The target is a ComEC/Rec2 family competence protein from Bacillaceae.

Target sequence: MRAGDGWKEGDARFSVLSPIGDEPNQNEASVVLYGELGPYKWLFTGDLGVEEEHKLIRRYPNVQVDVLKVGHHGSRSSTSREFLERIQPKLALLSVGKDNRYGHPHGEVVALLREHGVNMLRSDKNGQVIYSFSRKSGTFRWHSP

Starting binder sequence: QRKLFELRLGDDKDGNFIFTLNFLDAEGKKEFEKLIKKLKKLAKKVGKSAMSIYNDKEKKRIIIKFPNKKKKQ

The predicted pose of the binder on its target:
Amino acid sequence: MRAGDGWKEGDARFSVLSPIGDEPNQNEASVVLYGELGPYKWLFTGDLGVEEEHKLIRRYPNVQVDVLKVGHHGSRSSTSREFLERIQPKLALLSVGKDNRYGHPHGEVVALLREHGVNMLRSDKNGQVIYSFSRKSGTFRWHSP
Amino acid sequence: QRKLFELRLGDDKDGNFIFTLNFLDAEGKKEFEKLIKKLKKLAKKVGKSAMSIYNDKEKKRIIIKFPNKKKKQ
């Protein structure tokens, strides 16, 4: 599926922003999914690295979202300053495994998110995040430790 | 006020990021079924190593998984 290919289904709309063209033949390409889920815009980046982030924002210079799933579990190899400044998320979701031998998320990523006023929900602290929505409304629930 | 869908986000037991989409009523079910067809087409085109989809009809949900690339490390 090429970038820009998308589909619209009532209250949920998704577009693939990456991979582009024949990039799916590269095993390292991550799927980047843009979603309009009720009133909020979502970006799911998989394990997108800094170089791919730069390509993405150059290709889609006007993309801004409300919710970002942070790439690479919050590794310093992703979630660049330029990326955050362009997409301006209000909420970041971090997938952090219980057996976290790489020390994710790295402190510099957490600090960068805080510096940009981005609220964080971590799977290791906040559990499953639940988002219930319709065309005009959406609500979030999570575990508060 | 009335919600039609629910998205649940978290990790599976293997540490892969997943999200689960449910419909909440009959109106949502109709739109949900259209969405499933399109998501399945997307998954075929990008390949299971990038994104996979499981349609759990009994629990009225789809599970979308983004495999953890750490397995390559």

All structures here are computed, as is every verdict on whether a mutation strengthens, weakens or preserves binding; nothing was measured.

Q: Is the E31W/N68Q variant predicted to bind the target less well than the starting binder, our first baseline?

A: No, about as well, and the baseline stays. In the binder's first helix, E31 hydrogen-bonds to the backbone of target G10, whereas tryptophan simply rests against that glycine. At binder loop position 68, the longer glutamine keeps the hydrogen bond to target H73 and adds some packing. The exchanges may offset each other, or both may matter little.

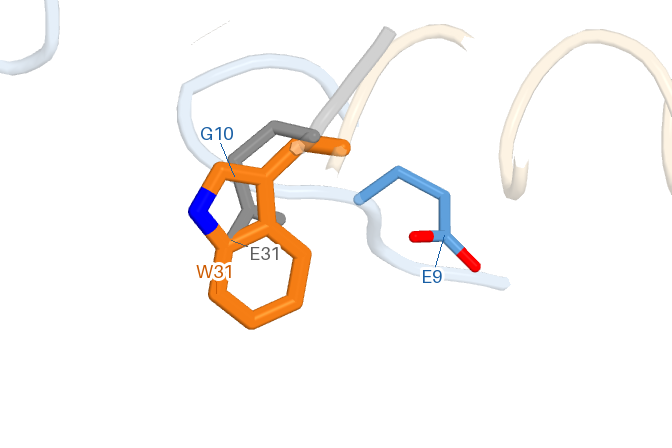
E31W beside target E9 and G10, with the old side chain gray, the new one orange and the target's residues blue. Throughout, dashed lines are the polar contacts of just the one model drawn; some don't hold up in repeat predictions, and the text doesn't count them.

Q: Do the predictions have R8N/K69N making the binder stick better?

A: No, they make binding worse. R8, in the binder's first strand, hydrogen-bonds to target Q128 and lies against Q128 and I130, though near the like charge of R141. The binder's loop residue K69 touches target E28 and D47, acidic neighbors that should suit a lysine. Asparagine is shorter and neutral at both sites, but the variant cannot be placed reliably on the target, so its contacts offer no explanation.

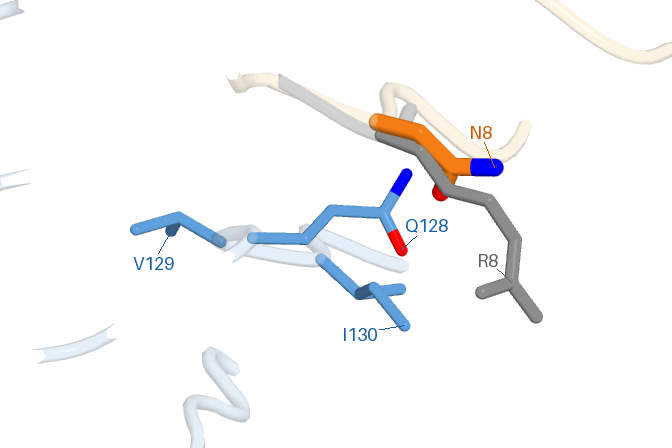
R8N with target Q128, V129 and I130.

Q: Suppose someone swaps in E6R/F17I. Would that be an upgrade for predicted binding?

A: No, a downgrade. E6, in the binder's first strand, forms a salt bridge with target R141. Arginine keeps the contacts with target I130 and S132 but cannot pair with another positive charge. In the binder's second strand, F17 lies against target K69 and S95, while isoleucine only grazes target D47 and K69. Binder R8 also loses its hydrogen bond to target Q128. Either mutation could account for the decline, which new contacts from binder F19 and S49 do not prevent.

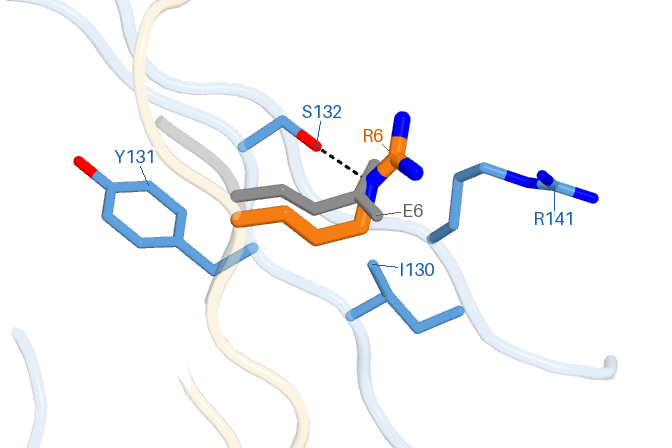
E6R with target I130, Y131, S132 and R141.

Q: Does the L42W variant gain or lose predicted affinity?

A: It loses affinity. L42, in the binder's first helix, sits against target M1, W7 and V16. Tryptophan keeps M1 and V16 but no longer meets W7. Both side chains are hydrophobic, so the trouble may be shape: a broad, rigid ring is harder to seat than leucine.

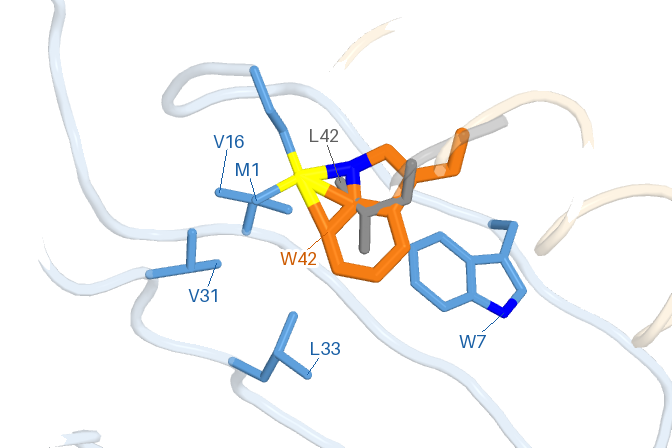
L42W among target M1, W7, V16, V31 and L33.

Q: Relative to the baseline, is L35V/K69P modelled as a tighter or a looser binder?

A: Looser. Shortening the binder's helical L35 to valine keeps target F14 but exchanges W7 for E9, a poorer partner for a hydrocarbon. Proline at binder position 69 still touches target D47, but loses E28 and the backbone hydrogen bond to D47, as might be expected of a residue with no backbone NH. Binder E31 also ends up near the like charge of target D11. Any of these could contribute.

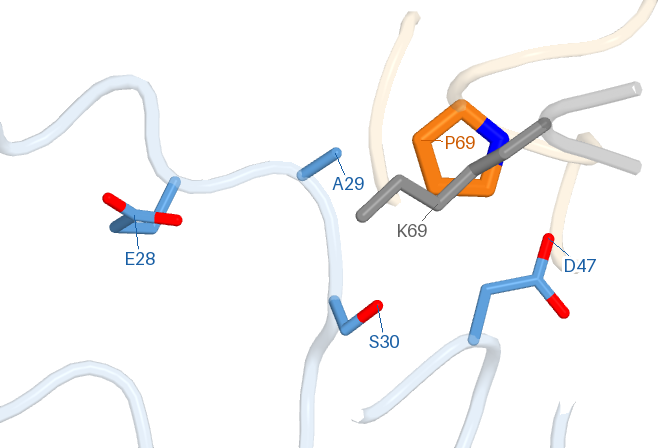
K69P with target E28, A29, S30 and D47.

Q: Does E6Y/E31V reduce the binder's computed affinity?

A: Yes, it seems to decrease. Tyrosine at binder position 6 leans on target S132, giving up the hydrogen bond to it, the I130 contact and the R141 salt bridge. Valine at binder position 31 touches target E9 and G10 but loses the hydrogen bond to G10. Nearby, the backbone pairing of binder L4 with target F133 disappears. Both replacements of E6 remove the salt bridge and accompany a decline, which suggests the acid is useful, although neither is tested alone.

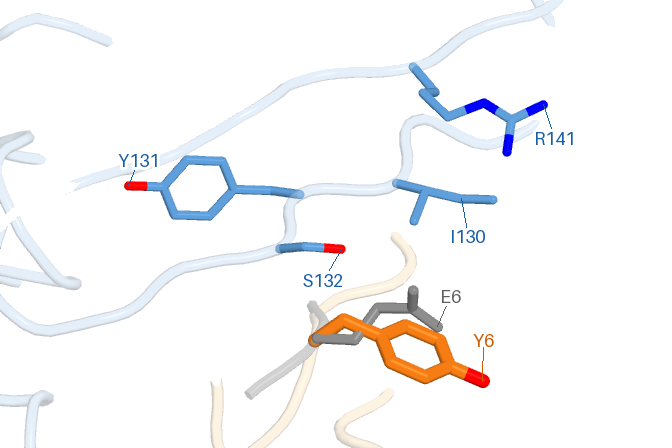
E6Y with target I130, Y131, S132 and R141.

Q: Is the L42I/K72L variant expected to bind less well than the baseline?

A: No, it is predicted to bind better, and it becomes the baseline. Isoleucine at binder position 42 keeps target V16 while letting go of M1 and W7. Binder loop position 72 has no lasting target contact as either lysine or leucine. The contacts do not explain the gain, and neither mutation can claim it alone. They do suggest that losing W7 is not in itself what hurts L42W.

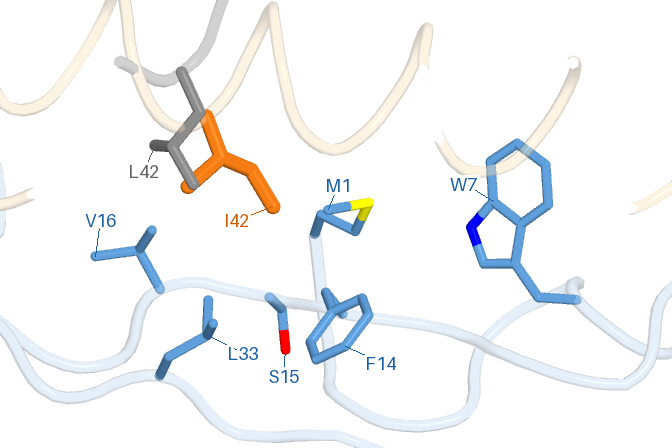
L42I among target M1, W7, F14, S15, V16 and L33.

Q: Would F17L/K71N help the modelled binder hold on to the target?

A: No, predicted binding worsens. In this baseline, binder F17 reaches target F44, K69 and S95; leucine retains only K69. Binder loop residue K71 has a backbone hydrogen bond to target Y102, which asparagine does not keep. The binder's L7, L9 and D11 lose contacts too. As with F17I, a smaller side chain covers less than the aromatic ring, a plausible cost, though each trial includes another mutation.

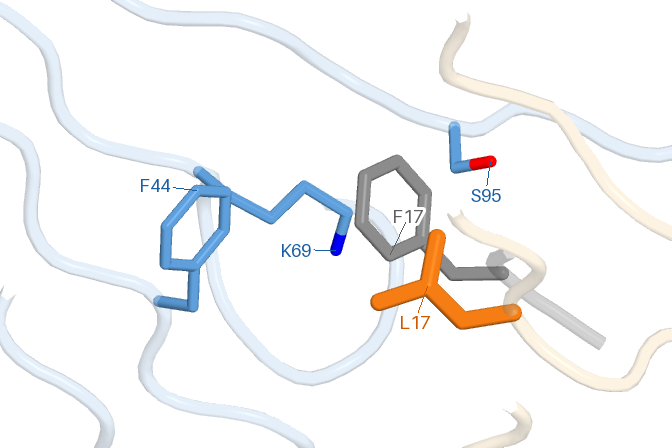
F17L with target F44, K69 and S95.

Q: If Q1E goes in, do the predictions count it as an upgrade?

A: Yes, an upgrade, and Q1E joins the baseline. At the binder's N-terminus, glutamine rests against target S137, while glutamate only brushes S134 and S137. Farther along, binder L9 gains contact with target F44. The negative charge may suit a target loop that carries R135 and K136, but no salt bridge appears, so this is only an inference.

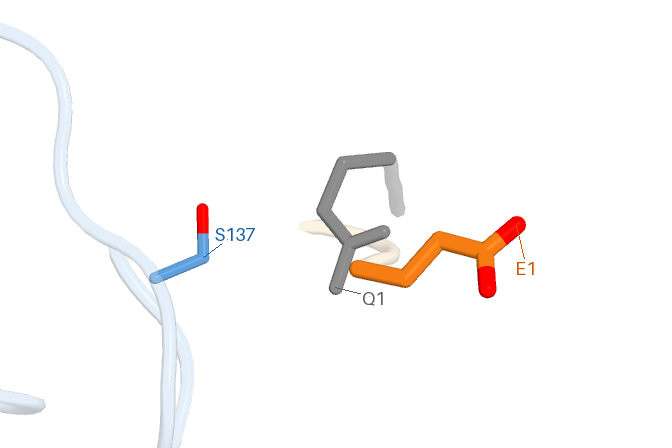
Q1E beside target S137.

Q: Tell me whether L7M/I42K gains or loses affinity in the predictions.

A: It loses a great deal. In the binder's first strand, methionine preserves L7's contacts with target W42 and Y131, including the backbone pairing with Y131, and adds L37. Lysine at binder position 42 still touches target V16. No lost contact explains the drop. Placing a charge against a hydrophobic surface is a likely cost, but the methionine could share the blame.

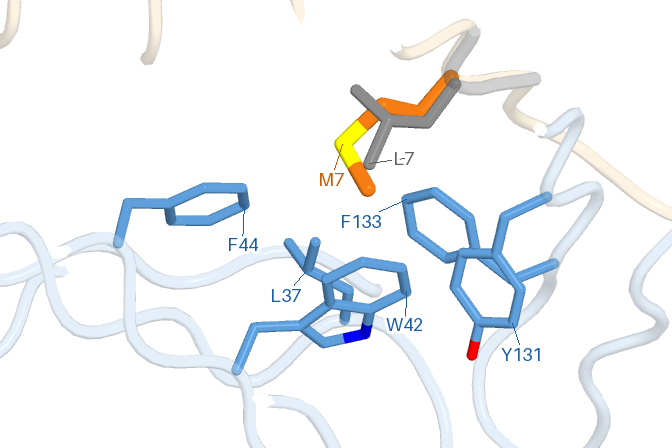
L7M among target L37, W42, F44, Y131 and F133.

Q: Is I42E predicted to be tighter or looser than the baseline?

A: Looser. Glutamate replaces the binder isoleucine's packing against target V16 with a hydrogen bond to that residue's backbone. Elsewhere, binder L35 gains target A12 and binder F5 loses target D11. The new bond probably does not repay the cost of drawing a charged group out of water. Taken with the tryptophan and lysine variants, this suggests that position 42 prefers a medium-sized aliphatic side chain.

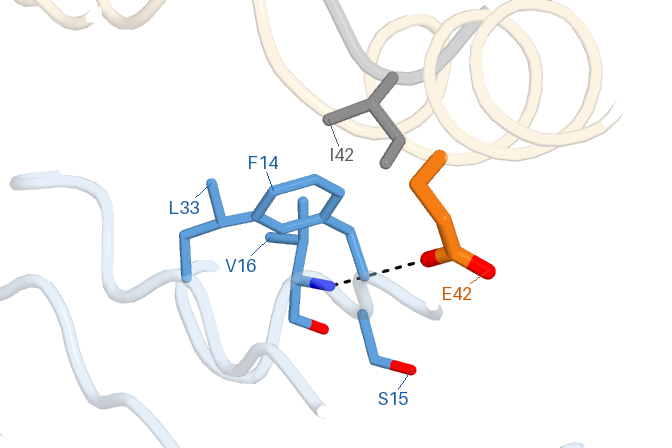
I42E with target F14, S15, V16 and L33.

Q: Does L9K/N68H lower the expected affinity?

A: Yes, predicted affinity falls sharply. Binder L9, in the first strand, nestles among target W42, F44, L93 and V129. Lysine keeps the backbone pairing with V129 and hydrogen-bonds to S95 and the L94 backbone, but of that hydrophobic packing only L93 remains. Binder F17 also loses target F44. Histidine at binder position 68 keeps the hydrogen bond to target H73 and adds packing, so the disrupted hydrophobic cluster is the likelier cause.

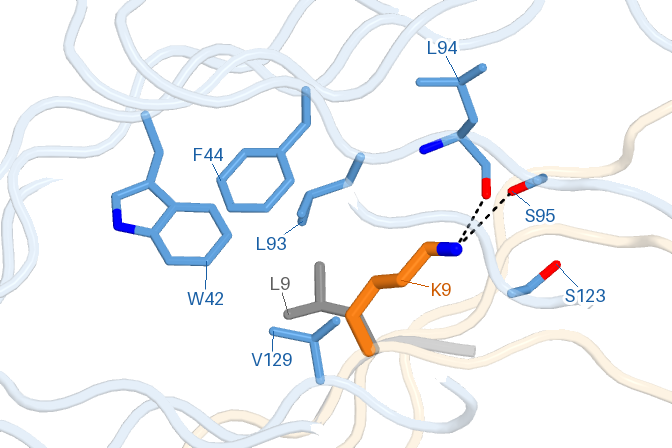
L9K among target W42, F44, L93, L94, S95, S123 and V129.

Q: Does L35I/K69N bind less well than the baseline, according to the predictions?

A: No, roughly as well, and the baseline is unchanged. Isoleucine at binder position 35 keeps target F14 and adds A12. Binder K69 now hydrogen-bonds to the backbones of target N27 and A29, besides contacting E28 and D47. Asparagine keeps the D47 interactions but trades the rest for a hydrogen bond to the E28 backbone. A draw like this can mean that both mutations are harmless or that they cancel.

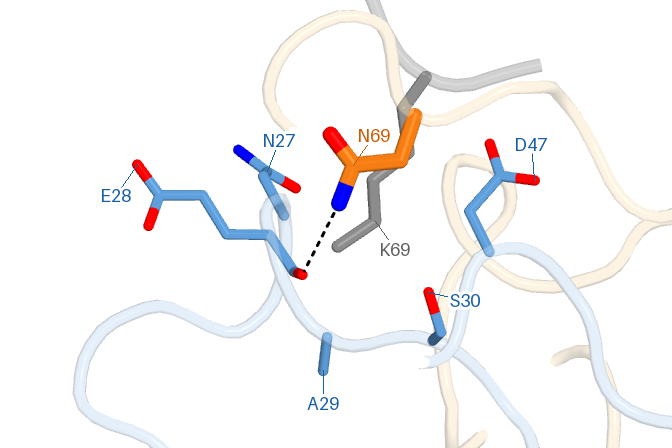
K69N with target N27, E28, A29, S30 and D47.

Q: Is K69N on its own predicted to make the binder stick better?

A: No, it makes predicted binding worse. The binder's asparagine holds on to target D47 but loses N27, E28 and A29, while binder L9 and F19 lose target F44 and F14, respectively. Lysine's reach and charge appear to suit this acidic loop region. The comparison also suggests that L35I compensates in the previous trial, though its effect alone is untested.

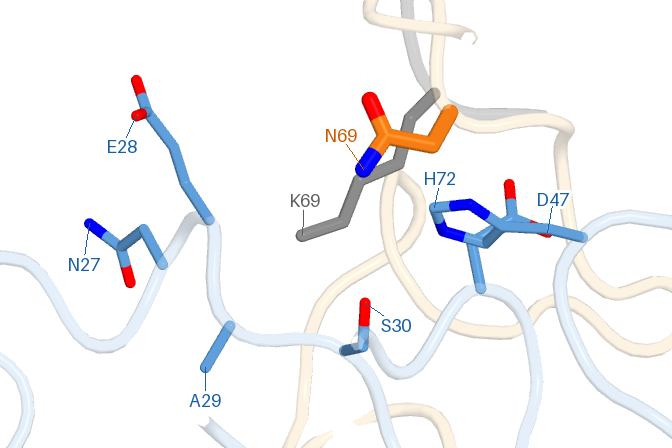
K69N with target N27, E28, A29, S30, D47 and H72.

Q: Suppose we try L24T/L35Y. Would computed binding get an upgrade?

A: No, a downgrade. Binder loop residue L24 only skims target S132, and threonine makes no lasting contact. At binder position 35, tyrosine gives up leucine's packing against target F14 and merely brushes D11 and A12. Binder F19 loses F14 as well, and binder E6 loses its hydrogen bond to target S132. The large ring may fit poorly here, although L24T could contribute.

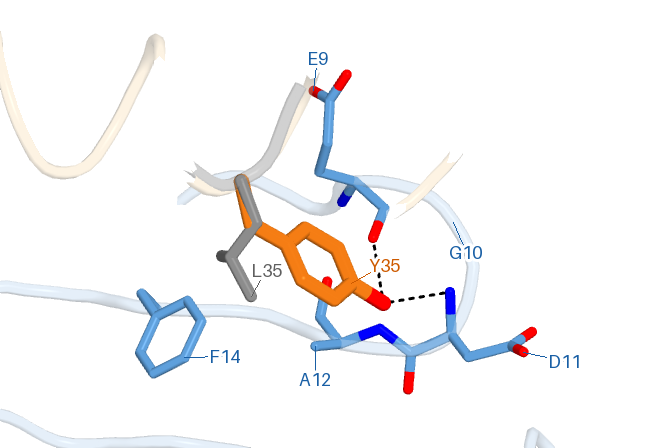
L35Y with target E9, G10, D11, A12 and F14.

Q: Is N68G/K69E expected to gain or lose affinity?

A: It is expected to lose affinity. Glycine at binder position 68 has no side chain to sustain the hydrogen bond to target H73. Glutamate at binder position 69 bonds to H73 through its backbone, but abandons target N27, E28, A29 and D47. Reversing the charge near these acidic residues is probably unfavorable, and glycine may also loosen the loop.

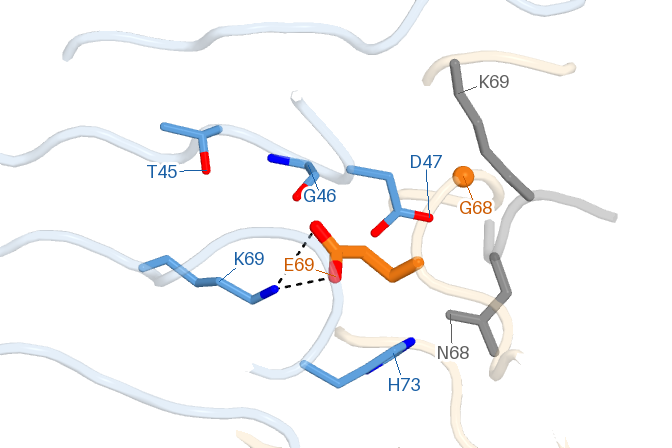
N68G/K69E with target T45, G46, D47, K69 and H73, the old binder laid onto the new pose.

Q: Next to the baseline, does F19M/T20I come out as a tighter or a looser binder in the predictions?

A: Tighter, and both mutations enter the baseline. In the binder's second strand, F19 touches target F14, L33 and F44. Methionine keeps F14 and F44, while binder I42 picks up L33 and binder L35 gains target A12. Binder T20 has no lasting target contact, and isoleucine just grazes target Q128. Flexible methionine may let the helix settle more snugly, and isoleucine may support the strand, but their effects are not separated.

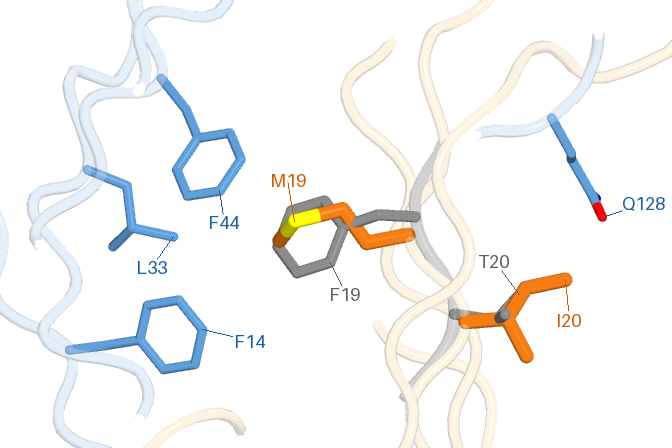
F19M/T20I with target F14, L33, F44 and Q128.

Q: Does I20V/M51V reduce predicted affinity?

A: Yes, it seems to drop steeply. Valine at binder position 20 loses the faint contact with target Q128. In a binder loop, M51 lightly touches target L33, whereas valine sits against target V31. Binder K3, L39 and I42 lose target G138, F14 and L33, respectively. The small changes at the mutated sites hardly explain so large a fall; shorter side chains may disturb the binder's own packing and shift its helix.

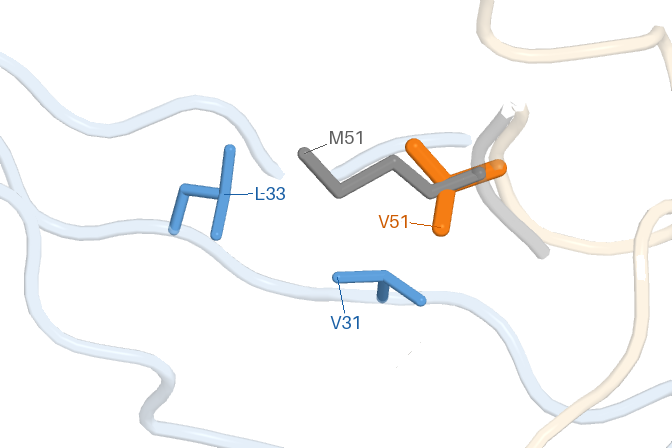
M51V with target V31 and L33.

The best design overall carries Q1E/F19M/T20I/L42I/K72L. It is predicted to bind far better than the starting binder, with a confidently modelled interface.

Final binder sequence: ERKLFELRLGDDKDGNFIMILNFLDAEGKKEFEKLIKKLKKIAKKVGKSAMSIYNDKEKKRIIIKFPNKKKLQ

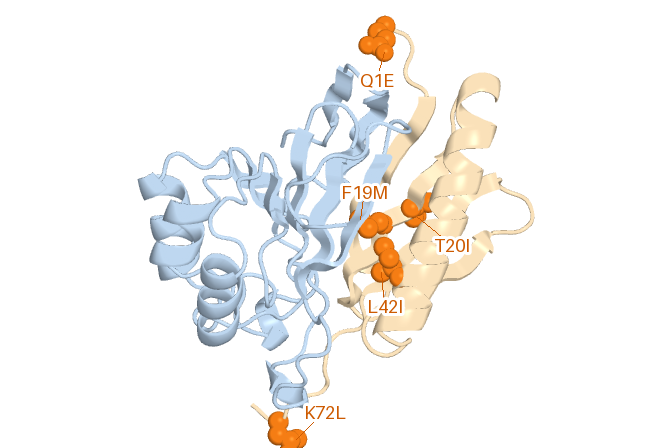
The whole final complex, with the target pale blue, the binder pale orange and the side chains that differ from the start as orange spheres.

For this target, the predictions favor a binder whose first strand pairs with the target backbone, through L4 and F5 at target F133, L7 at Y131 and L9 at V129. Its side chains should match their surroundings: leucines at 7 and 9 against target W42 and its hydrophobic neighbors, glutamate at 6 opposite target R141, and polar R8 and D11 to bond with target Q128, S95 and S123. Glutamate is also favored at binder position 1, which ends up hydrogen-bonded to target S134.

In the second strand, the favored design keeps aromatic F17 against target F44 and K69, alongside the M19/I20 pair. Its helix presents medium-sized aliphatic side chains at 35, 39, 42 and 46 to target F14, V16, V31 and L33. In the C-terminal loop, the predictions favor a hydrogen-bonding side chain at 68 for target H73 and lysine at 69 for target N27, A29 and D47.

They argue against charges at binder positions 9 and 42, bulky rings at 35 and 42, giving up the acid at 6 or the lysine at 69, and shrinking 17 or the combination of 20 and 51. Much of this rests on paired mutations, with the most direct evidence at positions 1, 42 and 69.